# Side-chain swaps in an antibody Fv against an ASH domain protein

The target is Abnormal spindle-like microcephaly-associated protein ASH domain-containing protein.

Target sequence: MKIFKDPDLKEEIKAINFGKVKVGQSKEVTVWLLNDSKGILTNLAFEFSSPLPPSEKIEVVKAPVTIQPGKAEPLTLRWRPSAKFEQALEIGIRVTGEIVYVAKRKIEVEEEVKK

Starting Fv, with VH and VL each numbered sequentially: VH: QVQLVQSGAEVKKPGSSVKVSCKASGYTFTDYHFHWVRQAPGQGLEWIGYIFPKLGLAEYNQKFKDKATITADESTNTAYMELSSLRSEDTAVYYCARGYNALDYWGQGTLVTVSS VL: DIQMTQSPSTLSASVGDRVTITCSASSSRGFLHWYQQKPGKAPKLLIYTTSKLASGVPARFSGSGSGTEFTLTISSLQPDDFATYYCHQFNANLQTFGQGTKVEVK

Co-folded model of the target and the binder:
Amino acid sequence: MKIFKDPDLKEEIKAINFGKVKVGQSKEVTVWLLNDSKGILTNLAFEFSSPLPPSEKIEVVKAPVTIQPGKAEPLTLRWRPSAKFEQALEIGIRVTGEIVYVAKRKIEVEEEVKK
Amino acid sequence: QVQLVQSGAEVKKPGSSVKVSCKASGYTFTDYHFHWVRQAPGQGLEWIGYIFPKLGLAEYNQKFKDKATITADESTNTAYMELSSLRSEDTAVYYCARGYNALDYWGQGTLVTVSS
Amino acid sequence: DIQMTQSPSTLSASVGDRVTITCSASSSRGFLHWYQQKPGKAPKLLIYTTSKLASGVPARFSGSGSGTEFTLTISSLQPDDFATYYCHQFNANLQTFGQGTKVEVK
Repeated sequence: MKIFKDPDLKEEIKAINFGKVKVGQSKEVTVWLLNDSKGILTNLAFEFSSPLPPSEKIEVVKAPVTIQPGKAEPLTLRWRPSAKFEQALEIGIRVTGEIVYVAKRKIEVEEEVKK
Repeated sequence: QVQLVQSGAEVKKPGSSVKVSCKASGYTFTDYHFHWVRQAPGQGLEWIGYIFPKLGLAEYNQKFKDKATITADESTNTAYMELSSLRSEDTAVYYCARGYNALDYWGQGTLVTVSS
Repeated sequence: DIQMTQSPSTLSASVGDRVTITCSASSSRGFLHWYQQKPGKAPKLLIYTTSKLASGVPARFSGSGSGTEFTLTISSLQPDDFATYYCHQFNANLQTFGQGTKVEVK
């Protein structure tokens, strides 16, 4: 799997950048997930590596249910800080799921985007 | 620099077939979708289909599903489009182009003329 | 069925004019791209994702829009800008081009 900043798949990313967000505000970021495997990608799960404390979570606003082979689908994330954070936020992401091909087979699909 | 270089012009009779090639250089061929677009004389642009060379996966505009066959050869960084059962209305310039949604680089075009 | 309509079909203009071309999409989903094509040449990407300039495109070109209505603007037309312009959208797994707008010498 590859992760892109844009819907035209021109800029592959290493981190998801939220910038600076004030308490009481929110920021949404959309990235595009390319299924570069031959099977249908399903049962997606998302893990984030971030500097935020465990009580501060990155919200998944919209996620694809499946991604067809050779296609990209948007993933929309939201950060709504409940405590002051002085720095621009960048996070890593790990995507896991199941690839369905000719016969059902579980394959861990990983894409780690971090700093 | 990204370059897409197409095969030369073709003159064909109705009912025959033609295979147009497009050789890519200056980028990782398997990382990008690869499209074919046609333009009949004096007309606009019409999308035919694409291939994702990494997967050998092709998808077509329904209008061209029975007309065009798109393939790729990773070993030569070359995409192909074969047109079958040619008719006079298939006379056009055929372009290859790179991109997922936006087509950022284009070949020079291949004129296919179908006449008796 | 996805349809894209450009307006006008032909536009006569002089060097230095501000030129605006519109594209109406039948769907508010997806992103819109603009291409320039000169006679005997392949199309060239100008604007992608509604408003982003492609590499090497002069700043006098700009794109805007949302929903189903989009515009390409040339702030001060130059001699090199006499060409045909196409809008393009990927929508519902179909790539669709507008019919084109020819910008010609007044």

Every structure and binding outcome here is a computer prediction, not a measurement.

## 1. VH A102P

VH Ala102, in CDR-H3, hydrogen bonds through its backbone to target Asp8. Proline here is predicted to impair binding severely, and the starting design remains the incumbent, the best so far. The mutant cannot be placed reliably on the target. Proline lacks a backbone NH and restricts loop shape, either of which could disrupt the bond to Asp8.

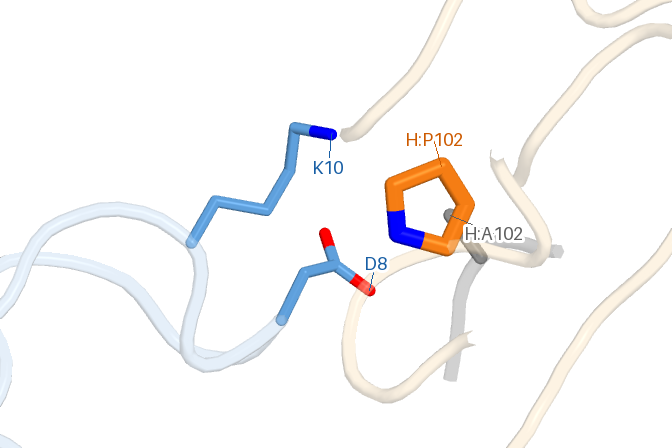
VH A102P overlaid on the incumbent's pose near target Asp8 and Lys10, with the old side chain gray, the new one orange and target residues blue. Here and below, any dashes link polar atoms that lie close in one sampled model; the description keeps to bonds found in a majority of the models.

## 2. VH F52L + VH Y100F

VH Phe52, in CDR-H2, rests against target Asp36 and Gly70. VH Tyr100, in CDR-H3, contacts target Leu9 and Ala72 and hydrogen bonds to the Ala72 backbone. Predicted affinity falls sharply, and no dependable binding mode emerges. One swap removes a flat ring and the other a hydroxyl, but their costs cannot be separated here.

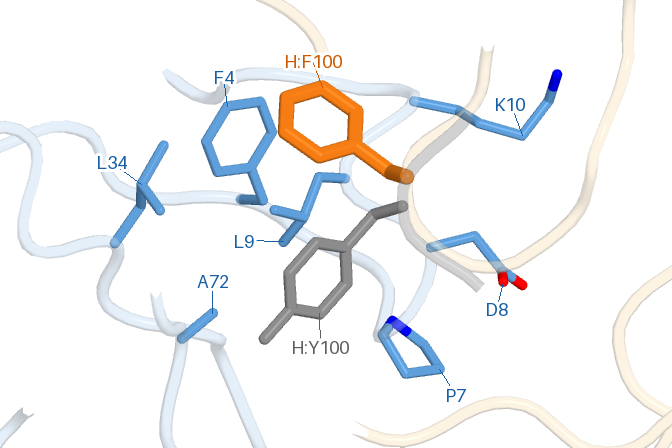
VH Y100F superimposed on the incumbent's pose, with target residues including Leu9, Leu34 and Ala72.

## 3. VH L55I

VH Leu55, in CDR-H2, lies against target Asp36, Ser37, Lys38 and Pro69. The isoleucine mutant is predicted to bind better and becomes the incumbent.

VH Ile55 keeps all of these contacts except Asp36, and elsewhere VL Asn93 gains a hydrogen bond to target Lys71. Isoleucine has the same volume as leucine but branches closer to the backbone, so the gain may come from a shape that lets the Fv settle differently.

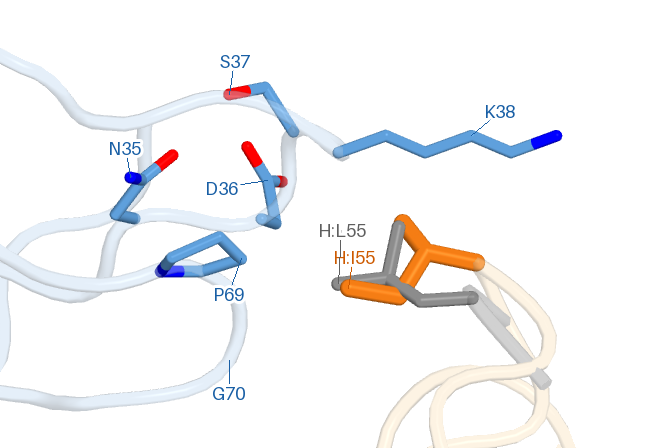
VH L55I beside target Asp36, Ser37, Lys38 and Pro69.

## 4. VH D31S + VH Y32R + VH L57F

In CDR-H1, VH Asp31 forms a salt bridge with target Lys2, and VH Tyr32 grazes target Leu9. VH Leu57, in CDR-H2, contacts target Pro69. Together the swaps are predicted to be neutral, and none is kept.

VH Ser31 has no lasting contact, and VH Arg32 only brushes target Leu9 and Lys10. VH Phe57 reaches target Lys38 as well as Pro69, while VH Phe52 picks up target Leu34. Added packing may offset the lost salt bridge.

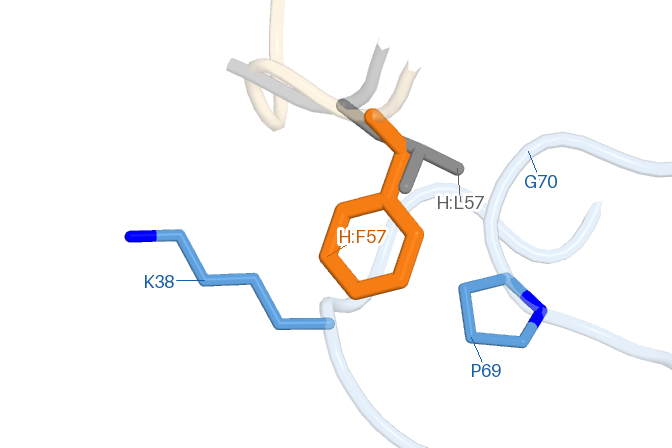
VH L57F with target Lys38, Pro69 and Gly70.

## 5. VH H33F

VH His33, in CDR-H1, hydrogen bonds to the backbone of target Gly70. With phenylalanine, the modelled interaction gets much weaker.

The new ring still touches Gly70 but cannot make that bond. VH Leu57 also loses target Pro69, and VH Tyr100 loses a contact it has with target Lys71 in the incumbent. The histidine probably helps hold this stretch of the target in position for its neighbours.

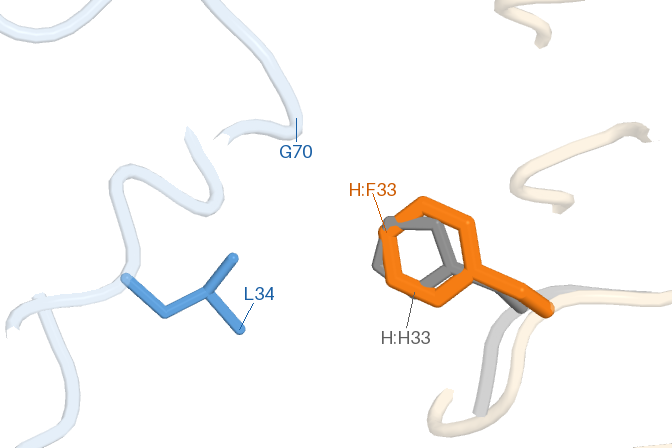
VH H33F near target Leu34 and Gly70.

## 6. VH Y100F

VH Tyr100 sits against target Leu9, Lys71 and Ala72 and hydrogen bonds to the Ala72 backbone. Removing just its hydroxyl is predicted to be deleterious.

VH Phe100 keeps target Leu9 and meets Leu34, but gives up Lys71 and Ala72. The bond from VL Asn93 to target Lys71 also goes. The hydroxyl appears to tether the ring to the target strand, which hydrophobic contact alone does not achieve.

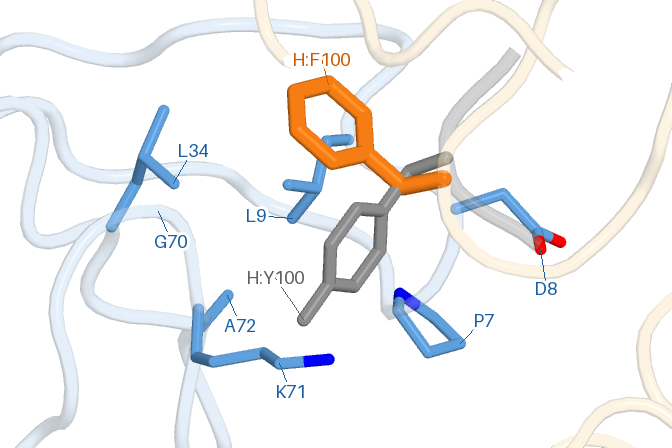
VH Y100F among target Leu9, Leu34, Lys71 and Ala72.

## 7. VH F52Y + VH A102S

Each swap adds a hydroxyl: one to VH Phe52, which covers target Asp36 and Gly70, and one to VH Ala102, whose backbone bonds to target Asp8. Predicted affinity rises, and both join VH L55I in the incumbent.

VH Tyr52 makes the same contacts as phenylalanine. VH Ser102 keeps the backbone bond and adds side-chain hydrogen bonds to target Asp8 and Lys10. Asp8 also gains a bond to the VH Asn101 backbone and loses one to VL Thr49. A small polar residue plausibly suits this charged target loop, though this mutant alone cannot assign the credit.

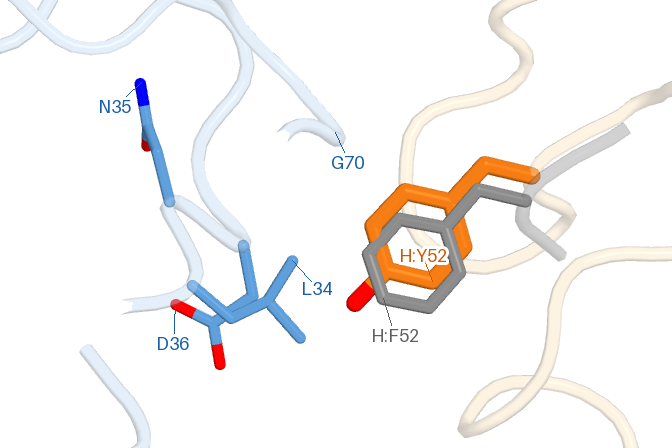
VH F52Y alongside target Leu34, Asn35, Asp36 and Gly70.

## 8. VH F34M + VH N101R + VH S102G

VH Phe34, in CDR-H1, has no persistent target contact. VH Asn101 hydrogen bonds to the target Pro7 backbone and, through its own backbone, to Asp8, while VH Ser102 bonds to target Asp8 and Lys10. This mutant is predicted to bind far worse, and its placement is uncertain. Arginine may crowd a closely fitted loop, and glycine removes the hydroxyl and adds flexibility, but no single swap can be blamed.

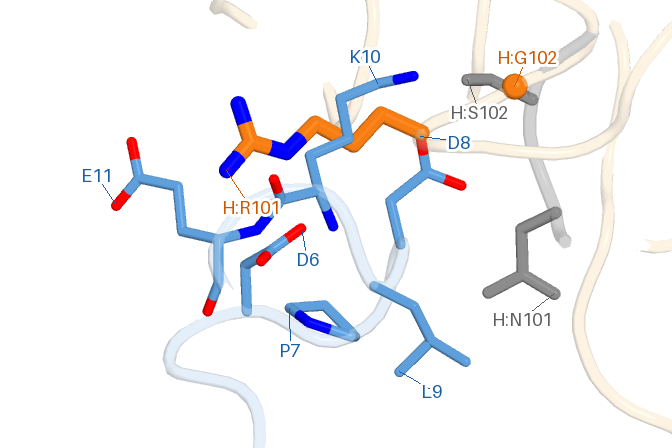
VH N101R + VH S102G overlaid on the incumbent's pose, beside target Asp6 through Glu11.

## 9. VH Y100V

Valine replaces the VH tyrosine that spans target Leu9, Lys71 and Ala72. The swap is predicted to be strongly deleterious, leaving no trustworthy structure from which to read contacts. Although hydrophobic, valine is probably too short to fill the ring's space, and its side chain cannot bond to the Ala72 backbone.

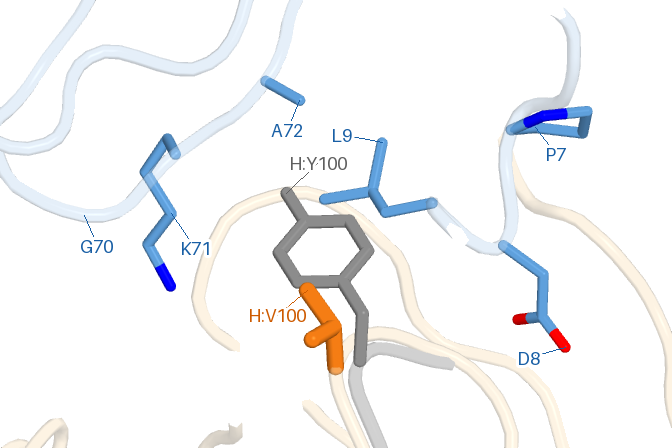
VH Y100V with target residues including Leu9, Lys71 and Ala72.

## 10. VH H33F + VL A92N

VH His33 bonds to the target Gly70 backbone, whereas VL Ala92, in CDR-L3, makes no regular contact. The pair is predicted to impair binding. VH Phe33 touches Gly70 without the hydrogen bond, and VH Tyr100 again loses target Lys71. VL Asn92 finds no stable partner, so it seems to offer nothing at the interface in exchange.

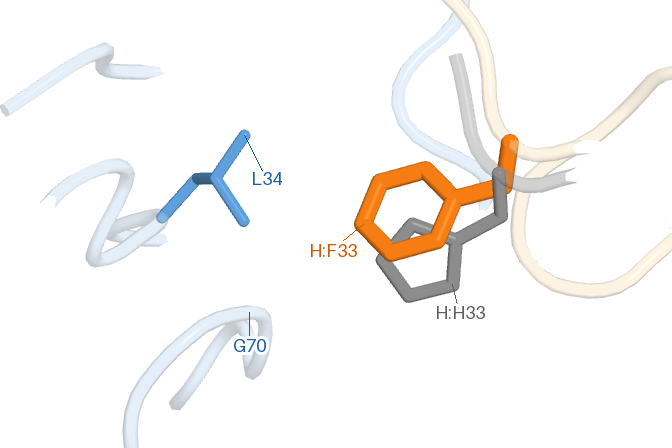
The VH H33F swap of this pair, with target Leu34 and Gly70.

## 11. VH Y52P + VH Y100R

Two aromatic residues change: VH Tyr52, over target Asp36 and Gly70, and VH Tyr100, against target Leu9, Lys71 and Ala72. The modelled interaction gets far weaker, with no well-defined complex. Proline could distort CDR-H2, and arginine brings a charge to a partly hydrophobic patch. Either or both may be responsible.

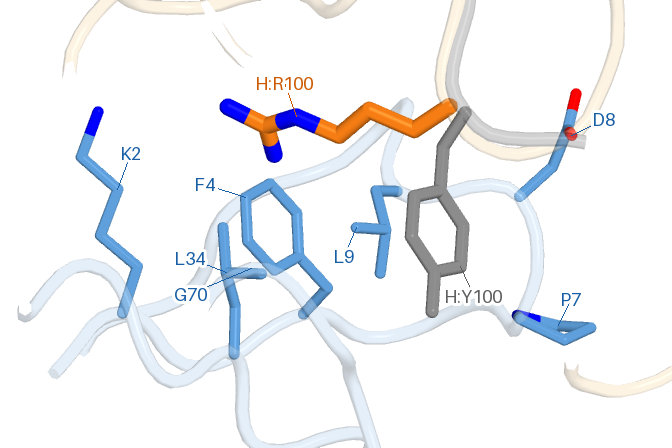
VH Y100R superimposed on the incumbent's pose, near target Lys2, Phe4, Leu9 and Leu34.

## 12. VH Y52M + VL F31I + VL Y48M

VH Tyr52 contacts target Asp36 and Gly70. VL Phe31, in CDR-L1, leans on target Pro7, and the framework residue VL Tyr48 meets target Asp8 and Lys10. Predicted affinity falls steeply, and the mutant's position on the target is unresolved. Three rings become aliphatic side chains at once, so the loss of flat, rigid packing surfaces is a reasonable collective explanation.

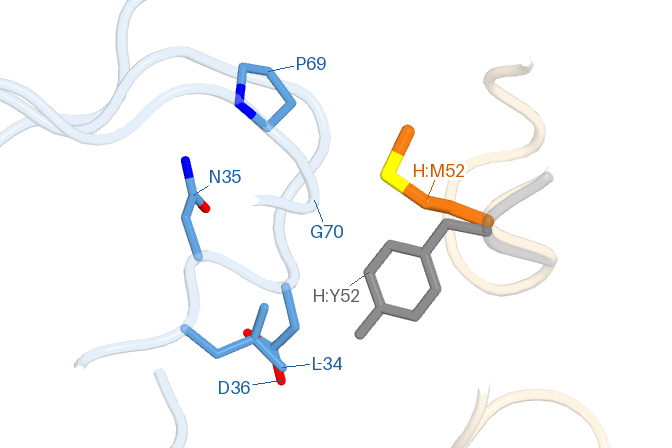
VH Y52M overlaid on the incumbent's pose, near target Asp36, Pro69 and Gly70.

## 13. VH H33F

VH His33, the partner of the target Gly70 backbone, now changes alone in the incumbent carrying VH Tyr52 and Ser102. The mutant is predicted to bind worse. Once more, simple contact replaces the hydrogen bond and VH Tyr100 parts from target Lys71. This swap is therefore enough to explain mutant 10 without VL A92N.

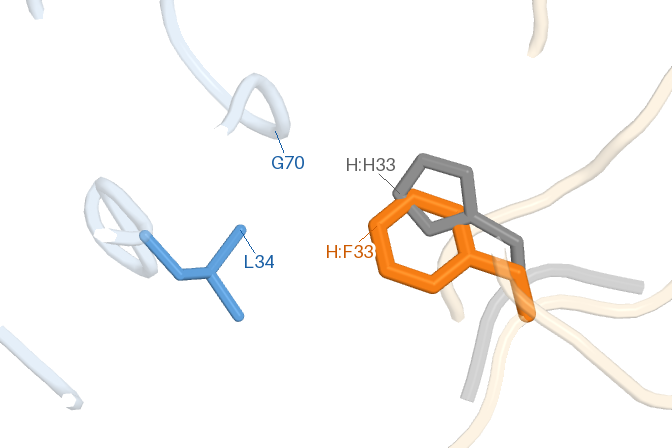
VH H33F as a single swap, beside target Leu34 and Gly70.

## 14. VH Y52F

VH Tyr52, lying on target Asp36 and Gly70, returns to phenylalanine while VH Ser102 stays. Predicted affinity is essentially unchanged, and the incumbent keeps tyrosine. Both rings make the same contacts, so this hydroxyl looks dispensable, unlike that of VH Tyr100. That points to VH A102S as the main source of the gain in mutant 7.

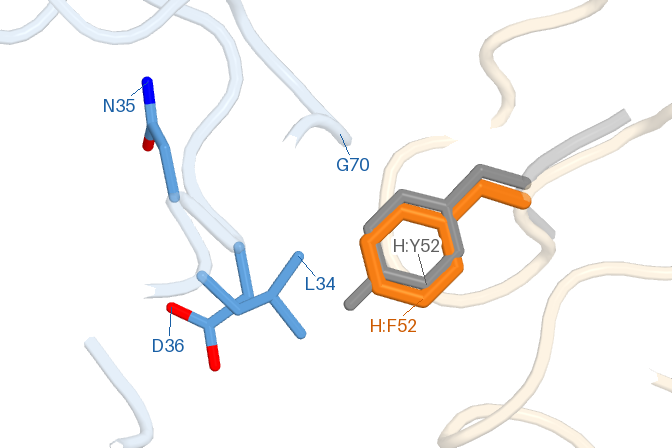
VH Y52F alongside target Leu34, Asn35, Asp36 and Gly70.

## 15. VH Y50E + VL F31W + VL T49K

VH Tyr50, in CDR-H2, hydrogen bonds to target Lys71. VL Phe31 rests on target Pro7, and VL Thr49, in CDR-L2, lightly touches target Pro7 and Asp8. The combination is predicted to be deleterious.

VH Glu50 forms a salt bridge with Lys71, and VL Trp31 and Lys49 both contact Pro7. However, VH Asn101 loses its bond to the Pro7 backbone, and VL Tyr48 loses target Lys10. The larger VL side chains may displace this target loop, although the swaps are not tested separately. A new salt bridge does not guarantee a net gain.

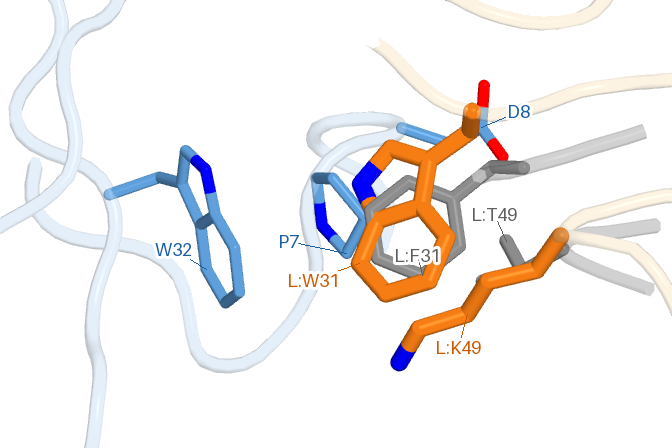
VL F31W + VL T49K with target Pro7, Asp8 and Trp32.

## 16. VH Y100R

VH Tyr100, which contacts target Leu9 and Lys71 and bonds to the Ala72 backbone, now becomes arginine on its own. The swap is predicted to impair binding greatly.

VH Arg100 lies against target Phe4 and Leu9 and bonds to the Leu9 backbone, but its positive charge comes close to target Lys2. VH Asn101 loses its bonds to target Pro7 and Asp8. Repulsion and a disturbed CDR-H3 probably add to the cost of losing the Ala72 tether.

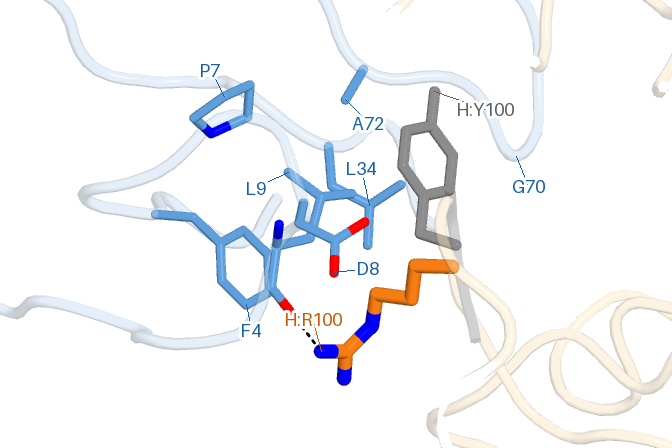
VH Y100R among target Phe4, Leu9, Leu34 and Ala72.

## 17. VH F34M + VL F31Y + VL L32V

Of these residues, only VL Phe31 consistently touches the target, at Pro7. Its CDR-L1 neighbour VL Leu32 does not, and neither does VH Phe34. The modelled interaction gets stronger, and all three swaps enter the incumbent.

VL Tyr31 still rests on Pro7, while VH Met34 and VL Val32 gain no lasting contact, so the contacts do not explain the result. A subtle change in how the loops are supported is one possibility.

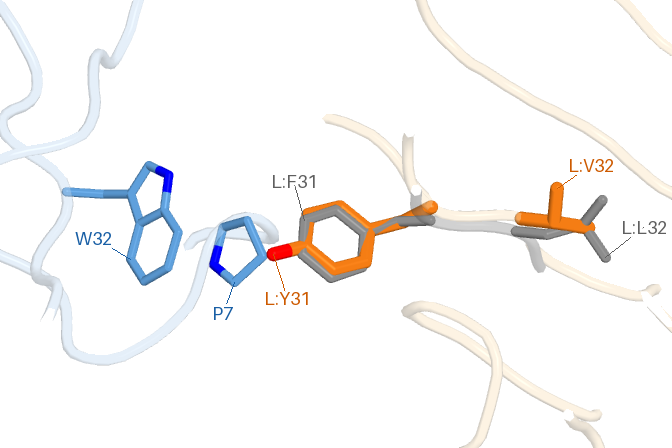
VL F31Y + VL L32V near target Pro7 and Trp32.

## The best design and what the target wants

Mutant 17 is the best overall and is predicted to bind far better than the starting Fv. It carries VH F34M + VH F52Y + VH L55I + VH A102S + VL F31Y + VL L32V.

Final sequence: VH: QVQLVQSGAEVKKPGSSVKVSCKASGYTFTDYHMHWVRQAPGQGLEWIGYIYPKIGLAEYNQKFKDKATITADESTNTAYMELSSLRSEDTAVYYCARGYNSLDYWGQGTLVTVSS VL: DIQMTQSPSTLSASVGDRVTITCSASSSRGYVHWYQQKPGKAPKLLIYTTSKLASGVPARFSGSGSGTEFTLTISSLQPDDFATYYCHQFNANLQTFGQGTKVEVK

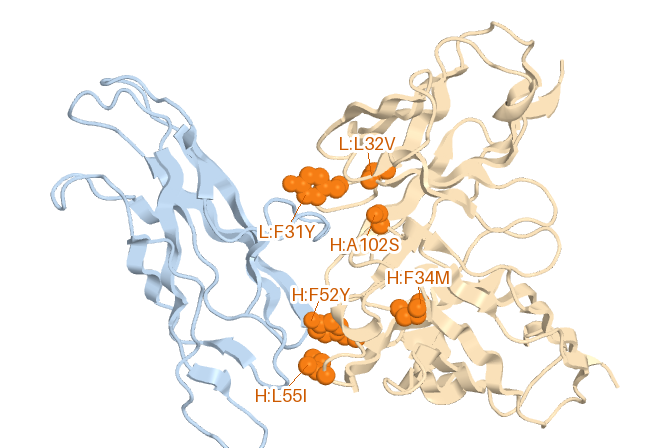
The final complex, with the target pale blue, the Fv pale orange and side chains that differ from the start as orange spheres.

The predictions favor rings that hydrogen bond to the target backbone: histidine at VH 33 for target Gly70, and tyrosine at VH 100 for target Ala72. Against the target loop from Pro7 to Lys10, they favor compact polar residues, with serine at VH 102 beside VH Asn101. Serine's bonds to target Asp8 persist in the final design, although its bond to Lys10 does not.

For packing, they favor isoleucine over leucine at VH 55 and accept either phenylalanine or tyrosine at VH 52. Rings at VL 31 and VL 48 also seem useful, though that evidence comes only from combined swaps. Salt bridges join VH Asp31, Lys54, Glu59 and Asp104 to target Lys2, Asp36, Lys71 and Lys10 respectively, but none is tested alone.

The predictions disfavor proline at VH 102, phenylalanine at VH 33, and phenylalanine, valine or arginine at VH 100. They also weigh against removing several interface rings together, or gaining new contacts at the expense of the CDR-H3 hydrogen bonds.